Substitutions in a nanobody designed against a YlxR domain-containing protein

The target is a YlxR domain-containing protein from Cyanophyceae.

Target sequence: MKPNHRRCVSCRKVGPKEAFWRLVRLYPSHQVQLDRGMGRSVYLCPEAECLKVAQKKNRLGRSLKASVSNEIYQTLWQRLATSSPASQYQPNGQEIPNPNRVNSQPPI

Starting nanobody, numbered sequentially rather than by an antibody scheme: EVQLVESGGGLVQPGRSLTLSCAASGFTDDDDYMGWYRQAPGKQRELVAAIFDVYELYADSVKGRFTISRDNAKNSIYLQMNSLRPEDTALYYCAAVSDNAKGLYWGQGTQVTVSS

Backbone model:
């Protein structure tokens, strides 16, 4: 794997680490938090399907060997609501359809 | 494609209750993520409550007052809103995950206004 590249725990897509959300089990407390901190880490695409799979299969908790709090899942589902441009534009290379469109595009 | 239709919004006095409904069509999987988000003027859209498989998620500001529920036979979710406060005034959106989705599908919203 290239330097500064990571893999999504859900879909296994590889990309630059900046393309993913990061969860970290902090050393030494073993508390899990988003984004920053020193410790064991897991990466996830900022996409609804990847979050859905990760939560349903507990992939984040299994990878971190720690419990992932309900508050973290709330935050990630909140991020999808604020980071998605679905209400305005179809960005290049993204397939997030606007639900107000007459014909939607797969995926979504 | 997923289509989401919200209903049940309105004007109510503080302390009263409302029930919001969201019917989904074109939904392919039972138990997929569906939820309620709200946006007040000048604020970002925020998660209110969501249901996904066996999980229920609630914003801290609504815990104990709001309850989400799901009827898979009707492809619908509901939000029971009790003890409403002026701060709950917002446009309430239904949201759902679809296959291969990078983001959420959204309804057009239903207005809830809590006014003394």
């Amino acid at each position: 794997m290239k330097p500064n590249h990571r893999r999504c725990v859900s879909c296994r897509k590889v990309g630059p680490k900046e393309a993913f959300w990061r969860l970290v089990r902090l050393y030494p407390s073993h508390q899990v938090q988003l984004d920053r901190g020193m410790g064991r880490s897991v990466y996830l695409c900022p996409e609804a399907e990847c979050l859905k799979v990760a939560q349903k299969k507990n992939r984040l908790g299994r990878s971190l060997k720690a419990s992932v709090s309900n508050e973290i899942y709330q935050t990630l589902w909140q991020r999808l609501a604020t980071s998605s441009p679905a209400s305005q534009y179809q960005p290049n290379g993204q397939e997030i359809p606007n639900p107000n469109r007459v014909n939607s595009q797969p995926p979504i | 494609e997923v289509q989401l239709v919200e209903s049940g919004g309105g004007l109510v006095q503080p302390g009263r209750s409302l029930t919001l409904s969201c019917a989904a069509s074109g939904f392919t999987d039972d138990d997929d993520y569906m939820g309620w988000y709200r946006q007040a003027p000048g604020k970002q859209r925020e998660l209110v409550a969501a249901i996904f498989d066996v999980y229920e998620l609630y914003a801290d500001s609504v815990k104990g007052r709001f309850t989400i529920s799901r009827d898979n036979a009707k492809n619908s979710i509901y939000l029971q809103m009790n003890s409403l406060r002026p701060e709950d005034t917002a446009l309430y959106y239904c949201a759902a995950v679809s296959d291969n989705a990078k983001g959420l599908y959204w309804g057009q919203g239903t207005q809830v206004t809590v006014s003394s």

All structures, and the effects of every sequence change, are computed rather than measured.

1. Q: The starting design is the first template, meaning the best design so far. Could changing its CDR3 valine 97 to alanine and alanine 101 to serine cost it some grip on the target? A: No, the predicted grip stays about as before, and the template is kept. Val97 rests against target Ala48 and Trp77, while the smaller alanine retains only Trp77. In a shifted pose, Ser101 keeps the backbone hydrogen bond to target Glu49 but lacks the one to Ala48. The lost contacts seem dispensable here.

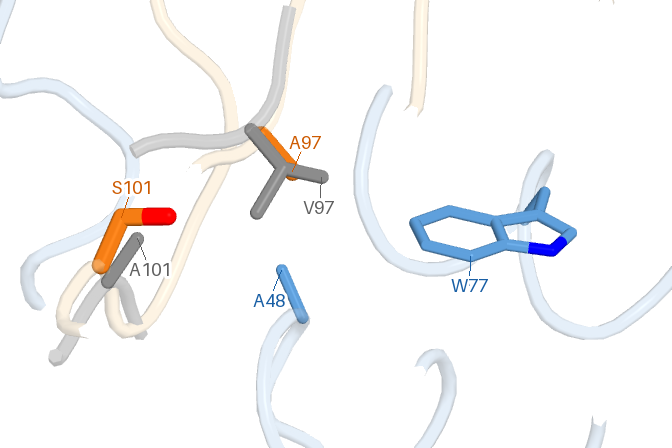
Valine 97 to alanine and alanine 101 to serine are overlaid near target Ala48 and Trp77, with old side chains gray, new ones orange and target residues blue. Only one of the repeated predictions is pictured each time, with dashes for its possible hydrogen bonds; a bond that most other predictions lack is treated as absent in the text.

2. Q: In what direction, if any, would changing lysine 102 to valine and tyrosine 105 to proline in CDR3 move binding? A: Sharply downward, by prediction, so neither is adopted. Lys102 lies against target Glu47 and shares a backbone hydrogen bond with Ala48, while Tyr105 meets target Ile108. The variant cannot be placed reliably. Removing a positive charge beside a glutamate could be responsible, as could proline's restriction of the backbone.

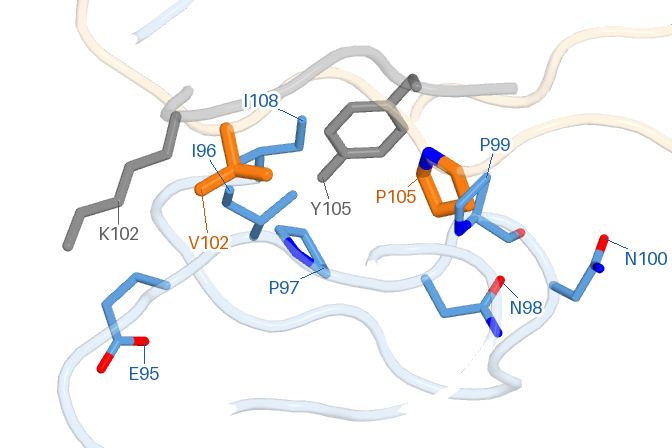
Lysine 102 to valine and tyrosine 105 to proline are overlaid near target Glu95 through Asn100 and Ile108.

3. Q: Would changing leucine 104 to tyrosine in CDR3 disrupt binding? A: Yes, modelled binding is severely disrupted, and the template keeps leucine. Leu104 makes a hydrophobic contact with target Trp77, and with tyrosine no dependable complex emerges. A larger, rigid ring with a polar tip may not fit that space.

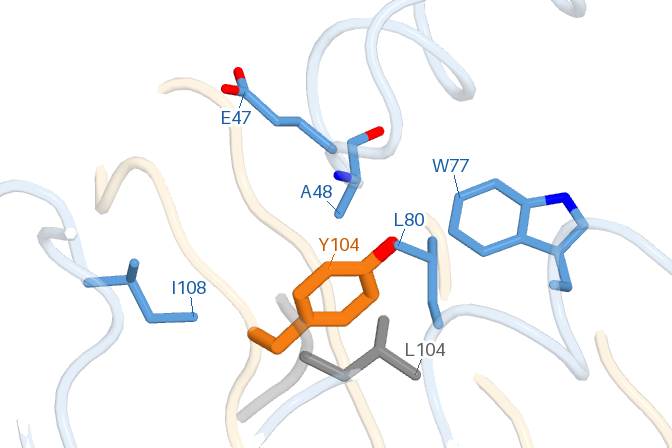
Leucine 104 to tyrosine is overlaid near target Ala48, Trp77 and Leu80.

4. Q: Does changing aspartate 32 to glutamate in CDR1, along with alanine 101 to tryptophan in CDR3, help or hurt? A: It hurts predicted binding badly, and both are dropped. Asp32 forms a salt bridge with target Lys52, and the backbone of Ala101 bonds to target Ala48 and Glu49. The variant's placement is uncertain. Tryptophan might crowd this close backbone approach, or the longer acid might misalign the salt bridge.

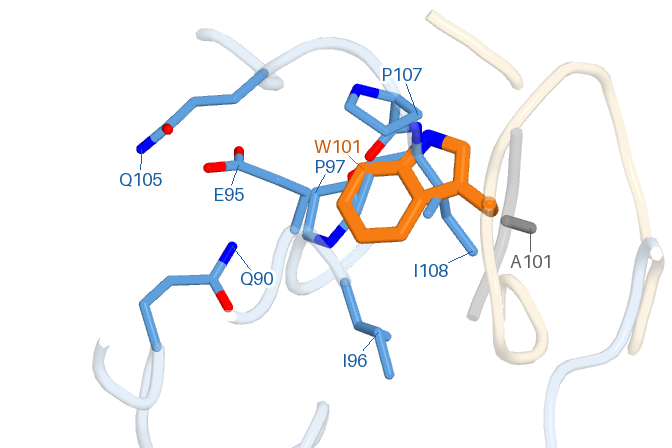
Alanine 101 to tryptophan is overlaid near target Gln90, Glu95, Ile96 and Ile108.

5. Q: How does binding shift, if at all, on changing phenylalanine 52 to leucine in CDR2? A: Predicted binding shifts far upward, and this variant becomes the template. Both side chains sit against target Lys52, Gln55 and Lys56, so contacts alone do not explain the gain. The pose moves, and binder Gln44 leaves target Thr82. A smaller, more flexible hydrophobic group may settle better among those long target side chains.

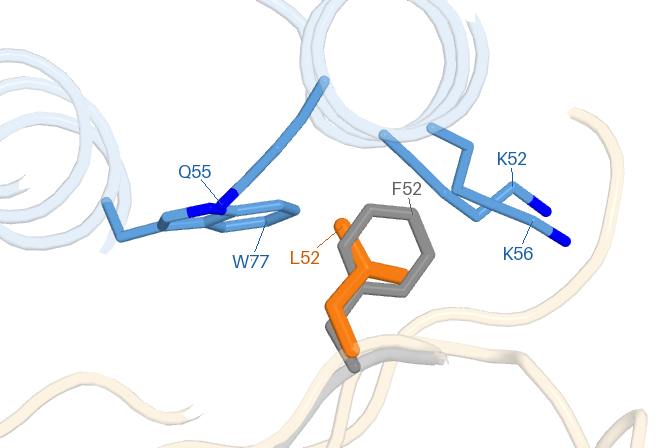
Phenylalanine 52 to leucine is overlaid near target Lys52, Gln55, Lys56 and Trp77.

6. Q: Could changing glycine 103 to methionine in CDR3 loosen the binder's grip? A: No, the computed grip is much the same, and glycine stays. Either residue only grazes target Ala48, suggesting that the added side chain finds room but little to hold. As the pose adjusts, binder Gln44 regains target Thr82 and binder Leu104 loses target Ala81.

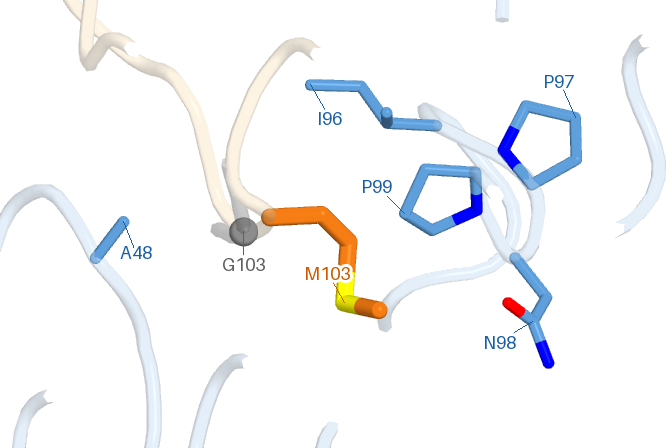
Glycine 103 to methionine is overlaid near target Ala48 and Ile96 through Pro99.

7. Q: Which way, if any, would changing lysine 102 to glycine move binding? A: Downward, by prediction, so lysine is retained. Glycine gives up the contact with target Glu47 and the backbone bond to Ala48, and binder Leu104 slips off target Ala81. Glycine can form backbone bonds too, so the loss suggests that the lysine side chain helps hold CDR3 in position.

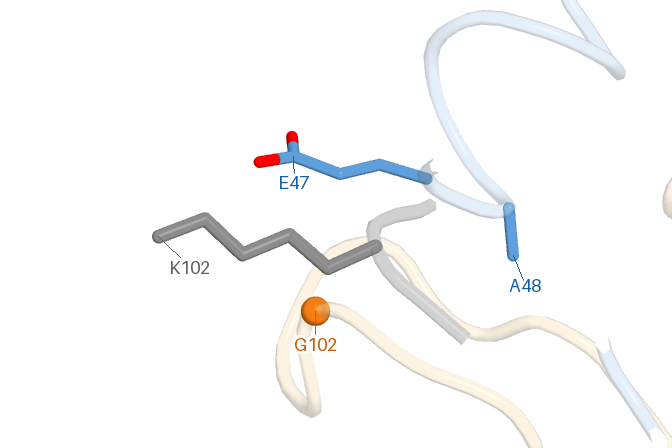
Lysine 102 to glycine is shown with target Glu47 and Ala48.

8. Q: Would changing leucine 57 to glutamate in CDR2 disrupt binding? A: Yes, binding is expected to suffer greatly, and the template stands. Leu57 nestles against target Asn70, Tyr73 and Gln74, whereas the variant has no trustworthy pose. Burying a charge against this helix probably costs favorable interactions with water and brings little in return.

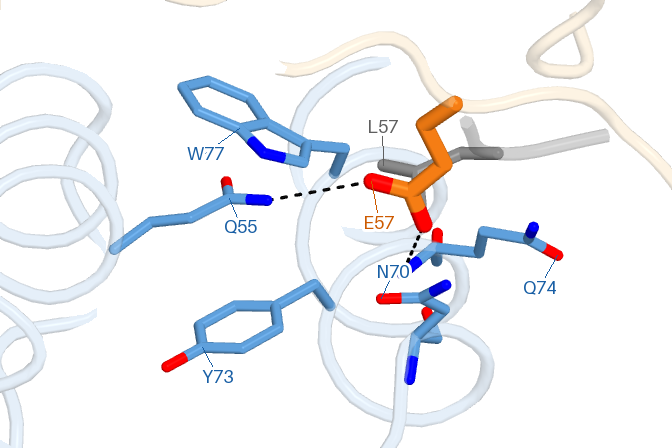
Leucine 57 to glutamate is shown with target Asn70, Tyr73 and Gln74.

9. Q: Does changing serine 98 to threonine in CDR3 help or hurt? A: It helps predicted binding, and Thr98 joins the template. Serine brushes target Glu49, and threonine brushes both Glu49 and Lys52. The pose shifts, restoring binder Gln44 to target Thr82. With so little direct contact, threonine's branched side chain may act by shaping the loop.

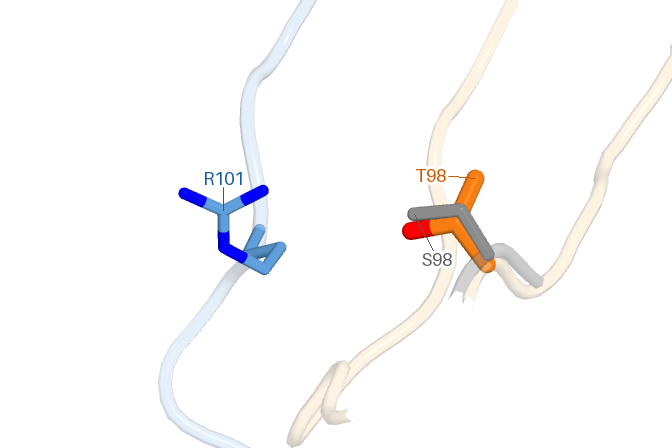
Serine 98 to threonine is overlaid near target Arg101.

10. Q: How does binding shift, if at all, on changing only alanine 101 to serine? A: Modelled binding hardly shifts, so the template keeps alanine. Both residues bond to target Glu49 through the backbone, which needs no hydroxyl. The adjusted pose brings binder Tyr105 to target Tyr89 and binder Trp106 to target Gln88, without evident benefit.

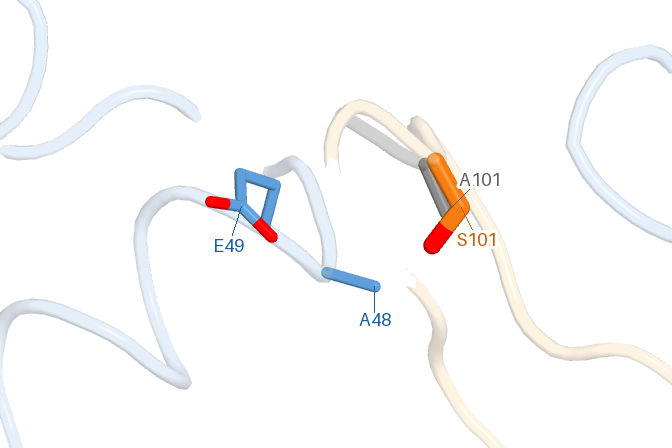
Alanine 101 to serine is overlaid near target Ala48 and Glu49.

11. Q: Could changing aspartate 32 to asparagine in CDR1 and tyrosine 55 to threonine in CDR2 cost the binder some grip? A: No, the predicted grip tightens, and both enter the template. Binder position 32 trades its salt bridge with target Lys52 for a hydrogen bond. Tyr55 skims target Gln55 and Lys56, while Thr55 skims Gln55 and Asn70. In the shifted pose, binder Asp29 gains a salt bridge to target Lys52, while binder Asp99 loses its own and no longer sits close to target Glu49. Less crowding of negative charges may help, but neither substitution can be credited alone.

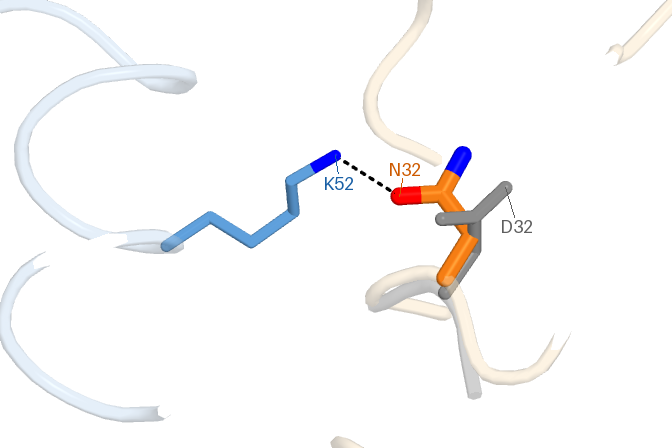
Aspartate 32 to asparagine is shown with target Lys52.

12. Q: In what direction, if any, would changing asparagine 100 to glycine in CDR3 move binding? A: Computed binding stays roughly put, as does the template. Although the pose moves, both residues have only glancing contact with target Glu49, so the amide appears to contribute little.

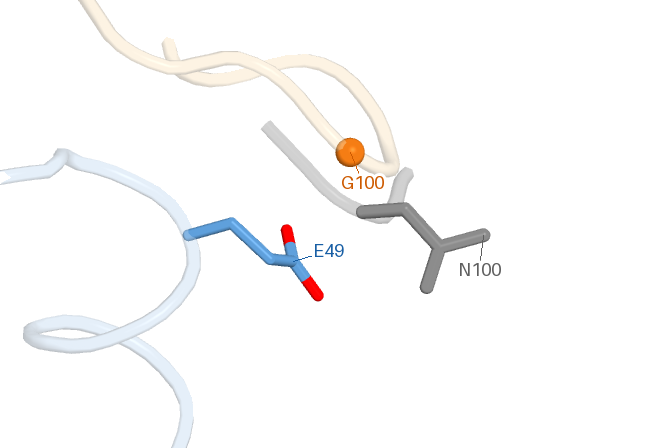
Asparagine 100 to glycine is shown with target Glu49.

13. Q: Would changing valine 97 to alanine and alanine 101 to serine disrupt binding in the current template? A: No, the pair enhances predicted binding and is carried forward. Binder position 97 releases target Ala48 and Lys52 but keeps Trp77, and position 101 keeps its backbone bond to target Glu49. Binder Asp31 gains a backbone hydrogen bond to target Lys52 and a contact with Lys56, and binder Asp99 regains its salt bridge to target Lys52. The pair may let the loops gather around that lysine. It is neutral in variant 1, so its value apparently depends on the intervening substitutions.

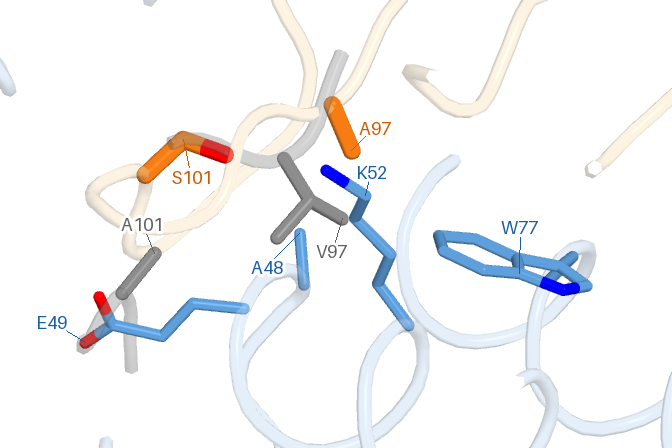
Valine 97 to alanine and alanine 101 to serine are shown with target Ala48, Glu49, Lys52 and Trp77.

14. Q: Does changing leucine 104 to valine help or hurt? A: It hurts modelled binding severely, and leucine stays. Leu104 now spans target Trp77, Leu80 and Ala81, while the variant has no reliable placement. Valine may be too short to cover this hydrophobic patch. Together with the tyrosine result, this suggests a narrow preference for size and shape.

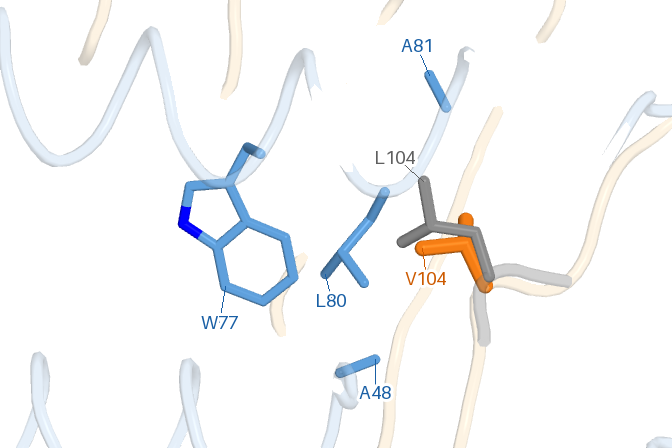
Leucine 104 to valine is overlaid near target Trp77, Leu80 and Ala81.

15. Q: How does binding shift, if at all, on changing asparagine 100 to glycine and glycine 103 to proline? A: Predicted binding shifts far downward, and neither is kept. The original residues only graze target Glu49 and Ala48, respectively, yet the variant yields no convincing complex. Since Gly100 is tolerated on an earlier template, proline is the likelier cause.

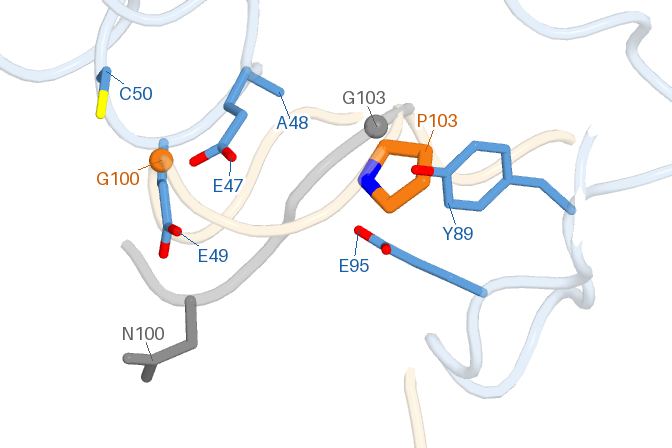
Asparagine 100 to glycine and glycine 103 to proline are overlaid near target Glu47 through Cys50.

16. Q: Could changing glycine 103 to proline alone cost the binder some grip? A: Yes, the predicted grip loosens greatly, and the template is unchanged. The binder adopts a different pose, exchanging a faint contact with target Ala48 for one between Pro103 and target Arg40. Methionine is tolerated here, so the likely problem is proline's constrained backbone or missing amide hydrogen rather than bulk.

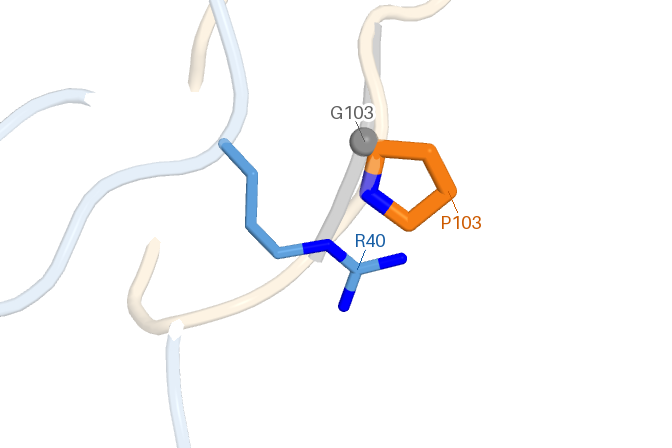
Glycine 103 to proline is overlaid near target Arg40.

17. Q: Which way, if any, would changing aspartate 30 to arginine in CDR1 move binding? A: Expected binding stays about level, and aspartate remains. Neither residue engages the target consistently, which may explain why reversing the charge is tolerated. A new backbone bond between binder Leu104 and target Tyr89 brings no clear gain.

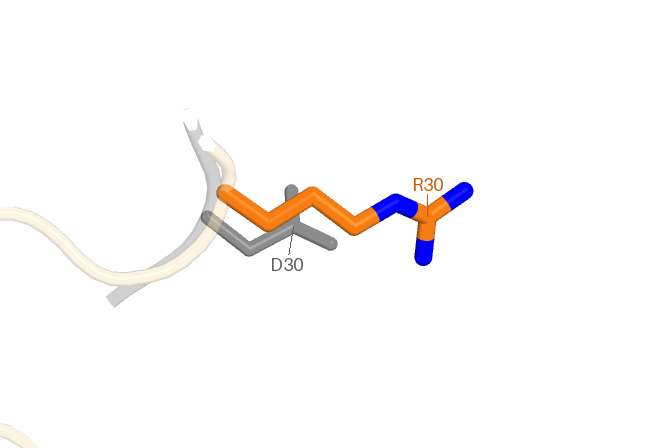
Aspartate 30 to arginine is shown, with no target residue close enough to draw.

18. Q: Would changing glutamate 56 to leucine in CDR2 disrupt binding? A: No, predicted binding looks undisturbed, and the template is kept. Both residues merely brush target Asn70. Unlike neighboring Leu57, this binder position seems to accept either a charged or a hydrophobic side chain.

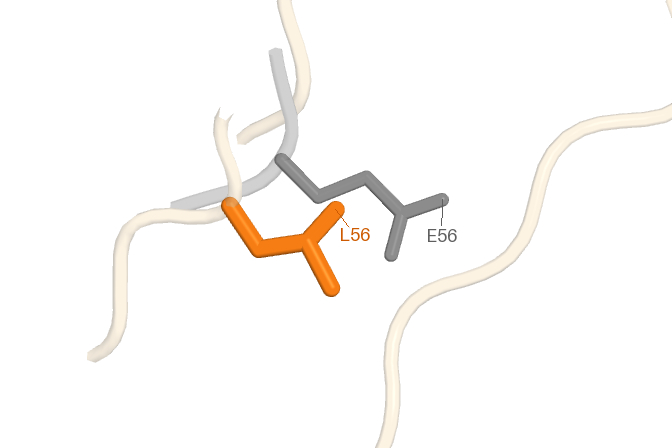
Glutamate 56 to leucine is shown, with no target residue close enough to draw.

The best design is variant 13, predicted to bind far better than the start. It carries aspartate 32 to asparagine, phenylalanine 52 to leucine, tyrosine 55 to threonine, valine 97 to alanine, serine 98 to threonine and alanine 101 to serine.

Final sequence: EVQLVESGGGLVQPGRSLTLSCAASGFTDDDNYMGWYRQAPGKQRELVAAILDVTELYADSVKGRFTISRDNAKNSIYLQMNSLRPEDTALYYCAAATDNSKGLYWGQGTQVTVSS

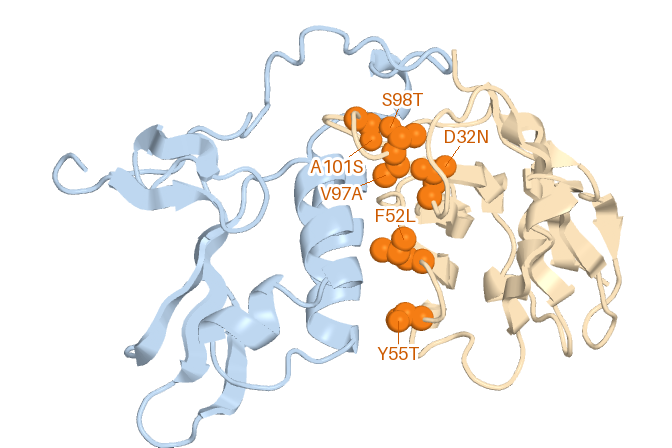
The final complex is shown with the target pale blue, the binder pale orange and the substituted side chains as orange spheres.

The predictions favor well-fitted hydrophobic side chains against the target's helices, especially leucines at binder positions 52, 57 and 104. Target Trp77 is central, contacted by binder Tyr33, Tyr37, Ala97 and Leu104. Binder Gln44, Arg45, Leu47, Tyr58 and Trp106 extend the interface along target Gln74 to Thr82, though no variant tests them.

Beside this patch, the favored design surrounds target Lys52 with binder Asp31, Asn32 and Asp99, and pairs binder Lys102 with target Glu47 and Glu49. A small residue at binder position 101 suits the backbone bond to target Glu49. In the binder, Thr98 is favored individually, while Asn32 with Thr55 and Ala97 with Ser101 are supported only as pairs, the latter only on the later template.

The predictions argue against glutamate at binder position 57, tyrosine or valine at 104, proline at 103 and removal of Lys102. Glu32 with Trp101, and Val102 with Pro105, are disfavored as pairs. The substitutions tried at positions 30, 56 and 100, which have little or no target contact, make little predicted difference on their own.